Client: What is the target, and where does the binder sit?

Consultant: It is the RlfB protein from Arcobacteraceae, possibly just one domain. An antibody Fv is modelled against loops and short helices near its C-terminus, plus neighbouring strands. All structures and binding outcomes here are computed, not measured.

Client: The target sequence is: MTSLIVQYDSTKTVRENLEILYKYFEDDFIINTTVLNNQYNIDIDMNSMKRSKPKIFWHVITREKEVWVRRGRIKQKKKIRKFDKNRAKRIRWIKYLIQNFNKIEENIFAFFYRETEGQNRGKLRLYIWAKSHDYVVIIEKLNINSSFLVTAFYIDDNYNKSTYQDRYEKSGDLNLGLSTWI

The starting Fv, numbered sequentially along each chain, is: VH: QVQLQQSGPGLVKPSQTLSLTCGISGDSISNTGLLWNWLRQSPSRGLEWLGRTILRSRWINDYAVSMKSRITINPDTSRNQFSLQLNSVTPEDTAVYYCARQEIDEEKLQISGFDVWGRGTLVTVSS VL: QSVLTQPPSASGTPGQRVTISCSGSSSNNGRMTFNWYQQVPGKPPKLLIYYKDKRASGVSDRFSGSKSGTSASLAISGLQSEDEADYYCEALDQLVPDPVFGGGTKLTVL

Computed backbone of the complex, before any changes:
């Protein structure tokens, strides 16, 4: 996996580095097909775009941060997305984890999780967890022909690591299978 | 009471296609909580799962890796039955063939074992 | 490539407790489930235990299942002459549909 790190080139502009990242994303998910279990194509939502690129591209290279904004004389916290070097450099890990899902000899574990919180509550998702690399890919299926990359991220604190360990352990009683997921 | 009724020829020549049918009574093949399977049993290989068909957002077929180049399972909703076709058979395909049902527990995200079986059909592959 | 190993035979006398083992060689880091079937000669298999330890409808509570890692066990307490049959374990991965069956254990009631 370390050979797949996309290095930031300090001799190039920010825009040029973003285009390099997008060329890799495009090669992995748009030009070529990424396939789960040799059966399920991973689709990219091309109807949701920002600056001529799919929103999911921006999502996997950015991270939510809370900032203070002023509205009149009232300060409010607002969530925005900012570029995150640790996510961006791992952009090619997404395809690798999908193609090697549940490859336990490399500490890659796949498991189903039904979301319990927020607006996603009740959604059944596939988590692909590179445990020794602290990286997670999350996939959702809407139907047999349609699988979407929901997110991918680097886990950077011990609390979050224990959360994914707990979810993995709780999934031990499931036997749904990929074909009955939908 | 759910019952599975198998039919099809008991003798098939090598290189031909084995074809069997499983009729369902007391349930519907279109029940999205159920999976419809083919298995076989022989003295040399024991029990083997061959594949299944299931109705989710569409008909989905799962085939055993060893069989997927030769096998087809087709649902027939108008006759409430499903079929097995196994191409290019050899004497190693001689077995008792079973159709069987499984249930999905959507709440627990679990699939049961094979809880309803056909009576079995001996198929002999011989010249 | 999963292989399930069962002893080819087991025996007991009426009233005894007998266990039948089922050993797997590999799977999703021990994350597989097991089902058990009884087969009387001339009849199809009958589901006894599914999802490692749940009894199928109509199955006596003398039958119980358990799992440890890649291995499973079927226990039959209060052995009766009608328990004489072949017993098969089945294992399957949580993510893919390809179940594997053991070779079967012939139980004799003496």
């Amino acid at each position: 996996m370390t050979s797949l790190i996309v290095q930031y080139d300090s001799t190039k502009t920010v825009r040029e580095n973003l285009e390099i990242l997008y060329k890799y994303f495009e090669d992995d998910f748009i030009i070529n097909t990424t396939v789960l279990n040799n059966q399920y194509n991973i689709d990219i939502d091309m109807n949701s775009m920002k600056r001529s690129k799919p929103k999911i591209f921006w999502h996997v290279i950015t991270r939510e941060k809370e900032v203070w904004v002023r509205r009149g004389r009232i300060k409010q916290k607002k969530k925005i997305r900012k570029f995150d070097k640790n996510r961006a450099k791992r952009i090619r890990w997404i395809k690798y984890l999908i193609q090697n899902f549940n490859k336990i000899e490399e500490n890659i574990f796949a498991f189903f999780y039904r979301e319990t919180e927020g607006q996603n509550r009740g959604k059944l998702r596939l988590y692909i967890w590179a445990k020794s690399h602290d990286y997670v890919v999350i996939i959702e299926k809407l139907n047999i022909n349609s699988s979407f990359l929901v997110t991918a991220f680097y886990i950077d604190d011990n609390y979050n690591k224990s959360t994914y360990q707990d979810r993995y352990e709780k999934s031990g009683d499931l036997n749904l299978g990929l074909s009955t997921w939908i | 009471q759910v019952q599975l009724q198998q039919s099809g020829p008991g003798l098939v020549k090598p290189s031909q296609t084995l074809s069997l049918t499983c009729g369902i009574s007391g349930d519907s093949i279109s029940n999205t909580g159920l999976l419809w399977n083919w298995l076989r049993q022989s003295p040399s290989r024991g029990l083997e799962w061959l594949g299944r068909t299931i109705l989710r957002s569409r008909w989905i077929n799962d085939y055993a890796v060893s069989m997927k180049s030769r096998i087809t399972i087709n649902p027939d909703t108008s006759r409430n039955q499903f079929s097995l076709q196994l191409n290019s058979v050899t004497p190693e395909d001689t077995a008792v063939y079973y159709c069987a049902r499984q249930e999905i527990d959507e709440e627990k995200l679990q699939i049961s074992g094979f809880d309803v079986w056909g009576r079995g059909t001996l198929v002999t592959v011989s010249s | 490539q999963s292989v399930l190993t069962q002893p080819p035979s087991a025996s007991g006398t009426p009233g005894q407790r007998v266990t039948i083992s089922c050993s797997g060689s590999s799977s999703n880091n021990g994350r597989m489930t097991f089902n058990w079937y009884q087969q009387v000669p001339g009849k199809p298999p009958k589901l006894l235990i599914y999802y490692k330890d749940k009894r199928a409808s109509g199955v006596s509570d003398r039958f119980s299942g358990s799992k440890s890692g890649t291995s499973a066990s079927l226990a039959i307490s209060g052995l009766q002459s009608e328990d004489e049959a072949d017993y098969y374990c089945e294992a399957l991965d949580q993510l893919v549909p390809d179940p594997v069956f053991g070779g079967g254990t012939k139980l004799t009631v003496l």

The best design so far is our template. The first trial makes heavy-chain Arg58→Tyr and Leu109→Phe, plus light-chain Asn29→Phe. Arg58 rests on target Ile144, Leu109 on target Leu124, Leu174 and Leu176, and Asn29 grazes target Tyr168. Is predicted binding up, down or flat?

Consultant: Down, sharply. No reliable pose emerges, so contacts cannot show which substitution is responsible.

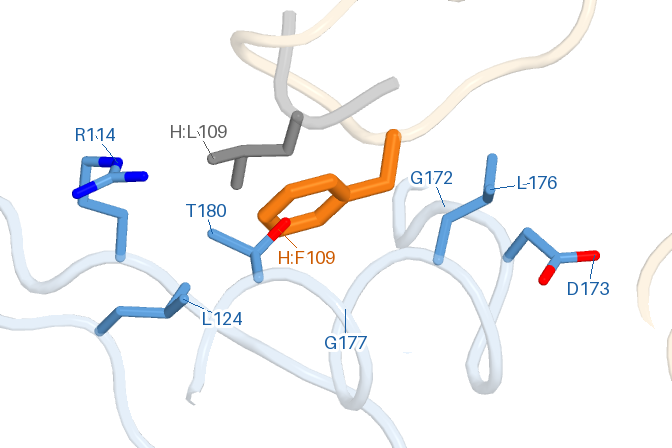
Heavy-chain Leu109→Phe with target Arg114, Leu124 and Leu176, the old side chain gray, the new orange and the target blue. Dashes in these pictures mark polar contacts in a single prediction; the text follows the consensus of the predictions, so the two can differ.

Client: Next are heavy-chain Ile60→Val and Gln110→Glu. Ile60 touches target Ile144 and Ser179; Gln110 hydrogen-bonds to the backbone of target Asp173. Is a gain of affinity predicted?

Consultant: No, a large loss, with no dependable pose. Glutamate cannot donate that bond and may repel Asp173, but the shorter valine could also matter.

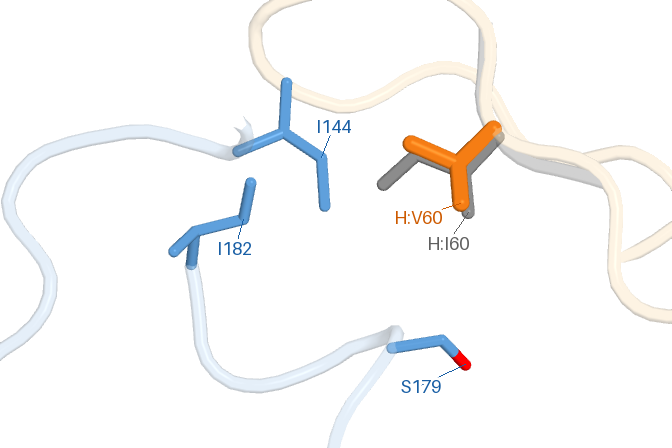
Heavy-chain Ile60→Val, laid onto the earlier pose, with target Ile144, Ser179 and Ile182.

Client: Heavy-chain Leu109 also pairs its backbone with target Asn175 and Leu176. Would Leu109→Pro alone be preferred over the template?

Consultant: No, the template is predicted to bind better. The pose is uncertain, but proline lacks an amide hydrogen and restricts the backbone, which plausibly disrupts that pairing.

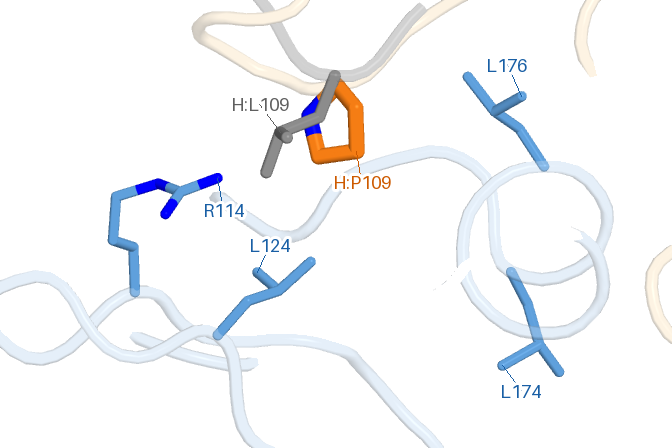
Heavy-chain Leu109→Pro with target Arg114, Leu124, Leu174 and Leu176.

Client: Is heavy-chain Arg58→Tyr alone, where arginine lies against target Ile144, an upgrade?

Consultant: More of a sidegrade, by prediction. Tyrosine touches target Asn143 and Ile144, while light-chain Tyr51 loses contacts with target Asp173 and Leu174. Either side chain apparently serves at this edge.

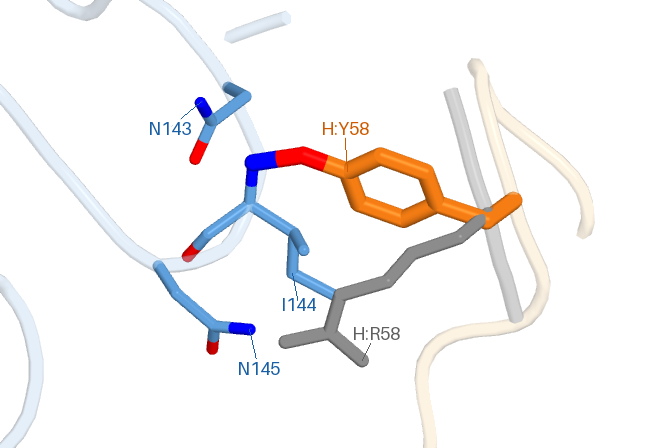
Heavy-chain Arg58→Tyr with target Asn143, Ile144 and Asn145.

Client: Now heavy-chain Arg58→Tyr comes with light-chain Asp93→Gln, whose aspartate only brushes target Asn102. Is binding better, or not?

Consultant: Better, the prediction says, and this becomes the template. Tyr58 meets target Asn145, and Gln93 makes no lasting target contact. Since Tyr58 alone is neutral, Gln93 makes the difference in this pair. It may act indirectly, by removing a charge or resettling CDR-L3: light-chain Leu95 gains a backbone bond to target Leu176, although light-chain Gln94 loses one to target Gly177.

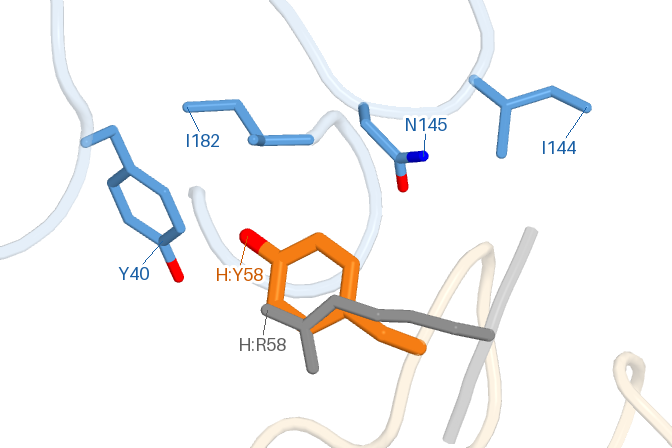
Heavy-chain Arg58→Tyr with target Tyr40, Ile144, Asn145 and Ile182.

Client: Heavy-chain Ile111 touches target Thr180, and its backbone bonds to target Asn175. Briefly: Ile111→Val and binding?

Consultant: No real effect is predicted. Valine loses Thr180 but keeps the backbone bond, which may matter more. Heavy-chain Arg52 also gains a bond to target Ser179.

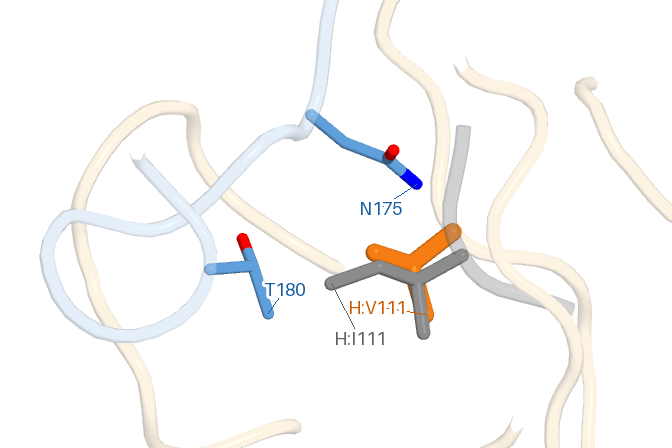
Heavy-chain Ile111→Val with target Asn175 and Thr180.

Client: Take light-chain Asn29→Tyr, Tyr51→Phe and Leu92→Arg. Asn29 bonds to target Tyr168; Tyr51 bonds to the target's Asp173 backbone and touches Asn175; Leu92 grazes that asparagine. Up, down or flat?

Consultant: Flat, as modelled. Tyr29 has no stable contact, Phe51 still leans on Asp173, and Arg92 remains peripheral. The lost hydrogen bonds seem dispensable, unless the changes offset one another.

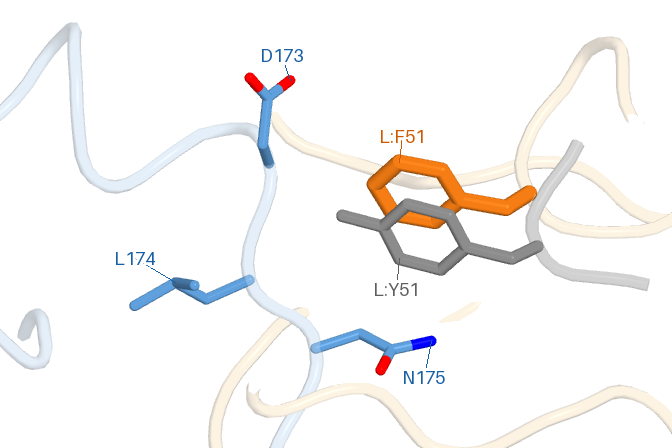
Light-chain Tyr51→Phe with target Asp173, Leu174 and Asn175.

Client: What about light-chain Tyr51→Asn with Gln94→Phe? Tyr51 has those same contacts, and Gln94 bonds to the backbone of target Ser171 and Leu174. Does affinity gain?

Consultant: No, predicted affinity falls. Asn51 bonds to target Asn175, and Phe94 nestles among target Phe101, Phe111, Phe112 and Leu126. However, Gln94's bonds vanish, as does light-chain Leu95's backbone pairing with target Leu176. Hydrophobic contact may not repay those losses, though Asn51 could share the blame.

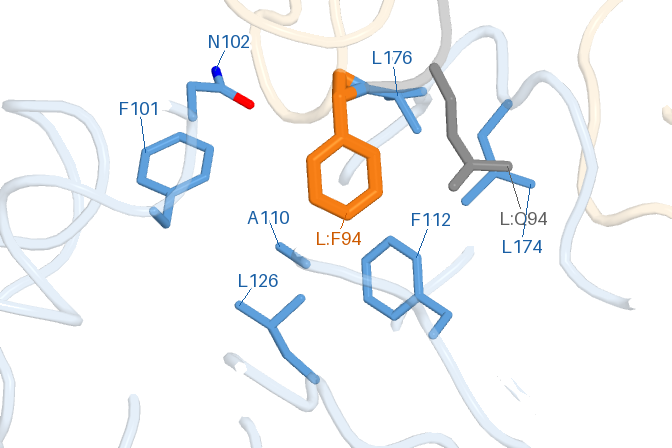
Light-chain Gln94→Phe with target Phe101, Phe112, Leu126 and Leu174.

Client: Consider heavy-chain Ser57→His and Ile111→Glu, with light-chain Arg31→Trp. Ser57 touches target Ile144, Ile111 meets target Asn175 and Thr180, and Arg31 bonds to target Tyr168 and Ser171. Would this variant be preferred?

Consultant: No, the template is expected to bind far better. His57 keeps Ile144, Glu111 adds bonds to target Gly177 and Thr180, and Trp31 keeps Tyr168 but loses Ser171. Adding an acid and removing a positive charge near target Glu169 and Asp173 could be costly, but no substitution is isolated.

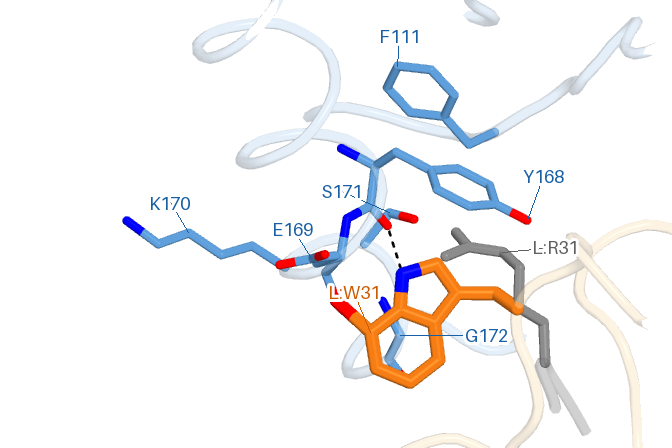
Light-chain Arg31→Trp with target Tyr168, Glu169, Ser171 and Gly172.

Client: Is heavy-chain Ile111→Lys, again beside target Asn175 and Thr180, an upgrade?

Consultant: Another predicted sidegrade. Lysine keeps the backbone bond and adds contact with Asn175, but leaves Thr180. As with valine, the backbone seems to count most.

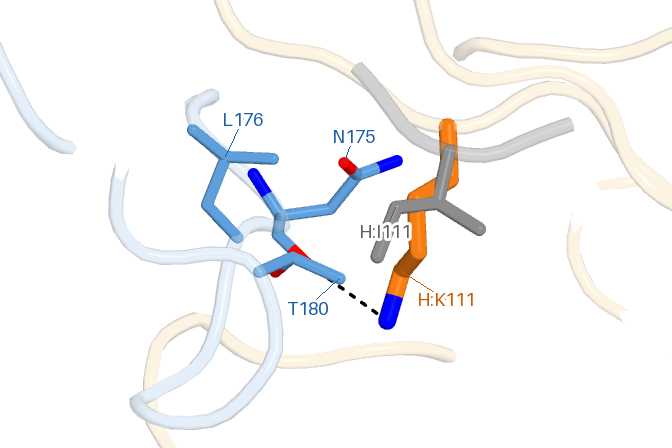
Heavy-chain Ile111→Lys with target Asn175, Leu176 and Thr180.

Client: Now heavy-chain Ser57→Asn and light-chain Gln94→Arg. Ser57 sits on target Ile144, and Gln94 bonds to the target's Ser171 and Leu174 backbone. Better, or not?

Consultant: Not. It is predicted to be much worse. Asn57 shifts to target Ile182, Arg94 reaches target Phe111 and Tyr168, and heavy-chain Arg56 and Ile104 let go of target Thr180. Both Gln94 replacements sacrifice its bonds to the target backbone, suggesting a compact amide fits best, though neither comes alone.

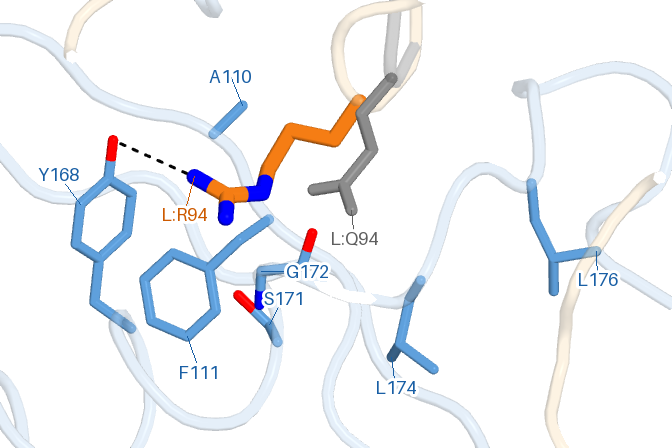
Light-chain Gln94→Arg with target Phe111, Tyr168, Ser171 and Leu174.

Client: In this template, heavy-chain Gln110 only skims target Asn175. Briefly: Gln110→Ser and binding?

Consultant: It improves predicted binding, giving a new template. Serine makes only light contact along target Asp173 to Leu176. Elsewhere, light-chain Lys67 gains a salt bridge with Asp173, and light-chain Arg31 and Leu95 touch target Gly172 and Gly177 respectively, while some hydrogen bonds disappear. The smaller side chain may let the loops settle differently.

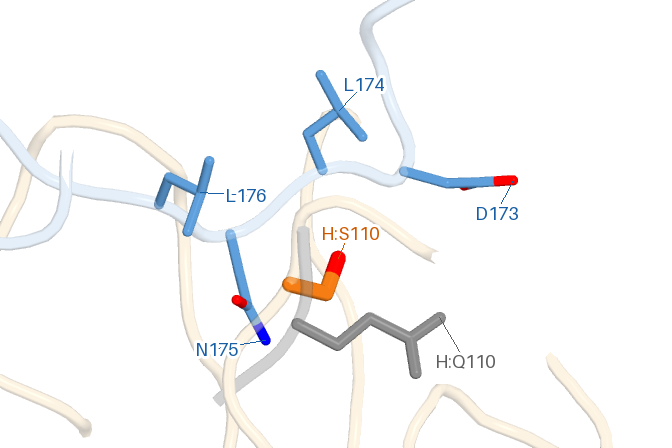
Heavy-chain Gln110→Ser with target Asp173, Leu174, Asn175 and Leu176.

Client: Next come heavy-chain Leu109→Phe and Ser110→Gln, with light-chain Asn29→Phe. Leu109 now rests on target Arg114 and Leu124, Ser110 skims the target loop, and Asn29 has no persistent contact. Up, down or flat?

Consultant: Up, by prediction, and this becomes the template. Phe109 keeps both contacts and adds target Leu176, perhaps filling that hydrophobic patch better. Gln110 bonds to the target's Asp173 backbone, and light-chain Thr33 gains a bond to target Asn175, although the Lys67 salt bridge goes. Phe29 makes no lasting target contact, and credit cannot be divided. Notably, this design differs from the first trial's only by light-chain Gln93, so the same substitutions fare very differently once Asp93 is replaced.

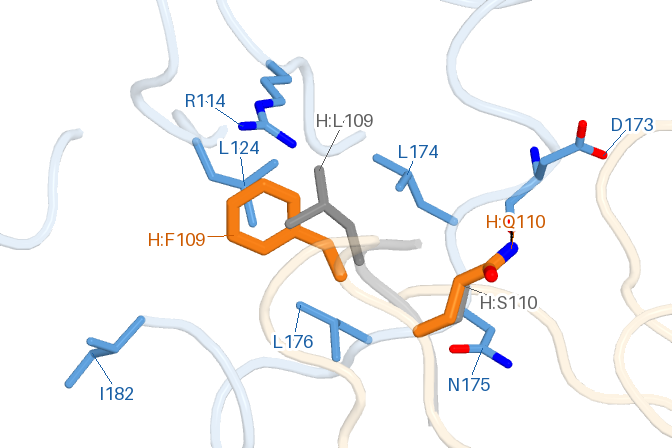
Heavy-chain Leu109→Phe and Ser110→Gln with target Arg114, Leu124, Asp173 and Leu176.

Client: Heavy-chain Ile54 just brushes target Ser179 and Thr180. Is Ile54→Leu a gain-of-affinity substitution?

Consultant: No, computed affinity is about unchanged. Leucine settles against Ser179, but exchanging similar hydrophobic side chains here probably alters little.

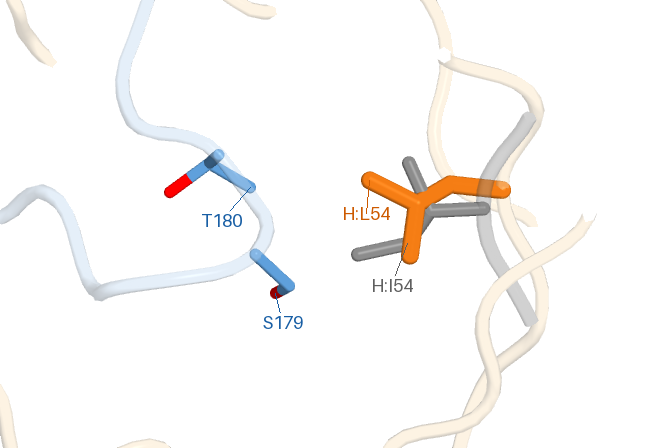
Heavy-chain Ile54→Leu with target Ser179 and Thr180.

Client: Which design is best overall?

Consultant: The one with heavy-chain Arg58→Tyr and Leu109→Phe, plus light-chain Asn29→Phe and Asp93→Gln. It is predicted to bind far better than the start, with moderate confidence in the interface. Its sequence is: VH: QVQLQQSGPGLVKPSQTLSLTCGISGDSISNTGLLWNWLRQSPSRGLEWLGRTILRSYWINDYAVSMKSRITINPDTSRNQFSLQLNSVTPEDTAVYYCARQEIDEEKFQISGFDVWGRGTLVTVSS VL: QSVLTQPPSASGTPGQRVTISCSGSSSNFGRMTFNWYQQVPGKPPKLLIYYKDKRASGVSDRFSGSKSGTSASLAISGLQSEDEADYYCEALQQLVPDPVFGGGTKLTVL

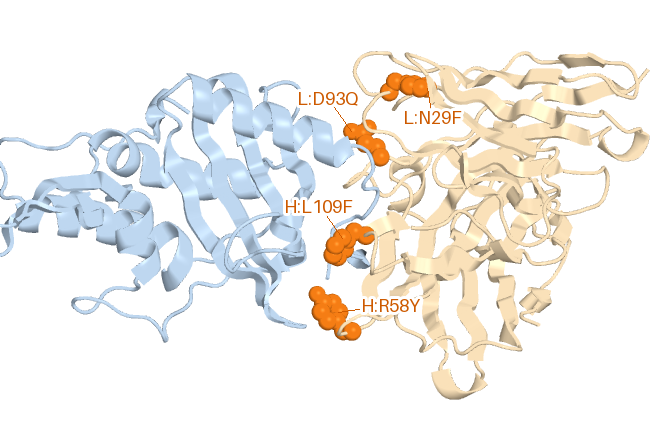
The whole final complex, target pale blue and binder pale orange, with side chains that differ from the start as orange spheres.

Client: So what does this target want from a binder?

Consultant: The predictions favor gripping the target's Tyr168 to Thr180 stretch, largely through its backbone, with hydrophobic packing alongside. On the light chain, keep Arg31 at target Tyr168 and Ser171, an amide at 94 for backbone bonds, and Leu95 against target Ala110, Phe112 and Leu126. Prefer glutamine to aspartate at 93.

On the heavy chain, they favor a large hydrophobic residue at 109 against target Arg114, Leu124 and Leu176, and a neutral polar one at 110. Position 111 tolerates isoleucine, valine or lysine, each keeping its backbone bond to target Asn175, while Asp62 bonds to target Ser179.

Avoid proline at heavy-chain 109. Be wary of glutamate at heavy-chain 110 or 111, and of bulky replacements for light-chain Arg31 or Gln94, though those warnings rest on combined substitutions.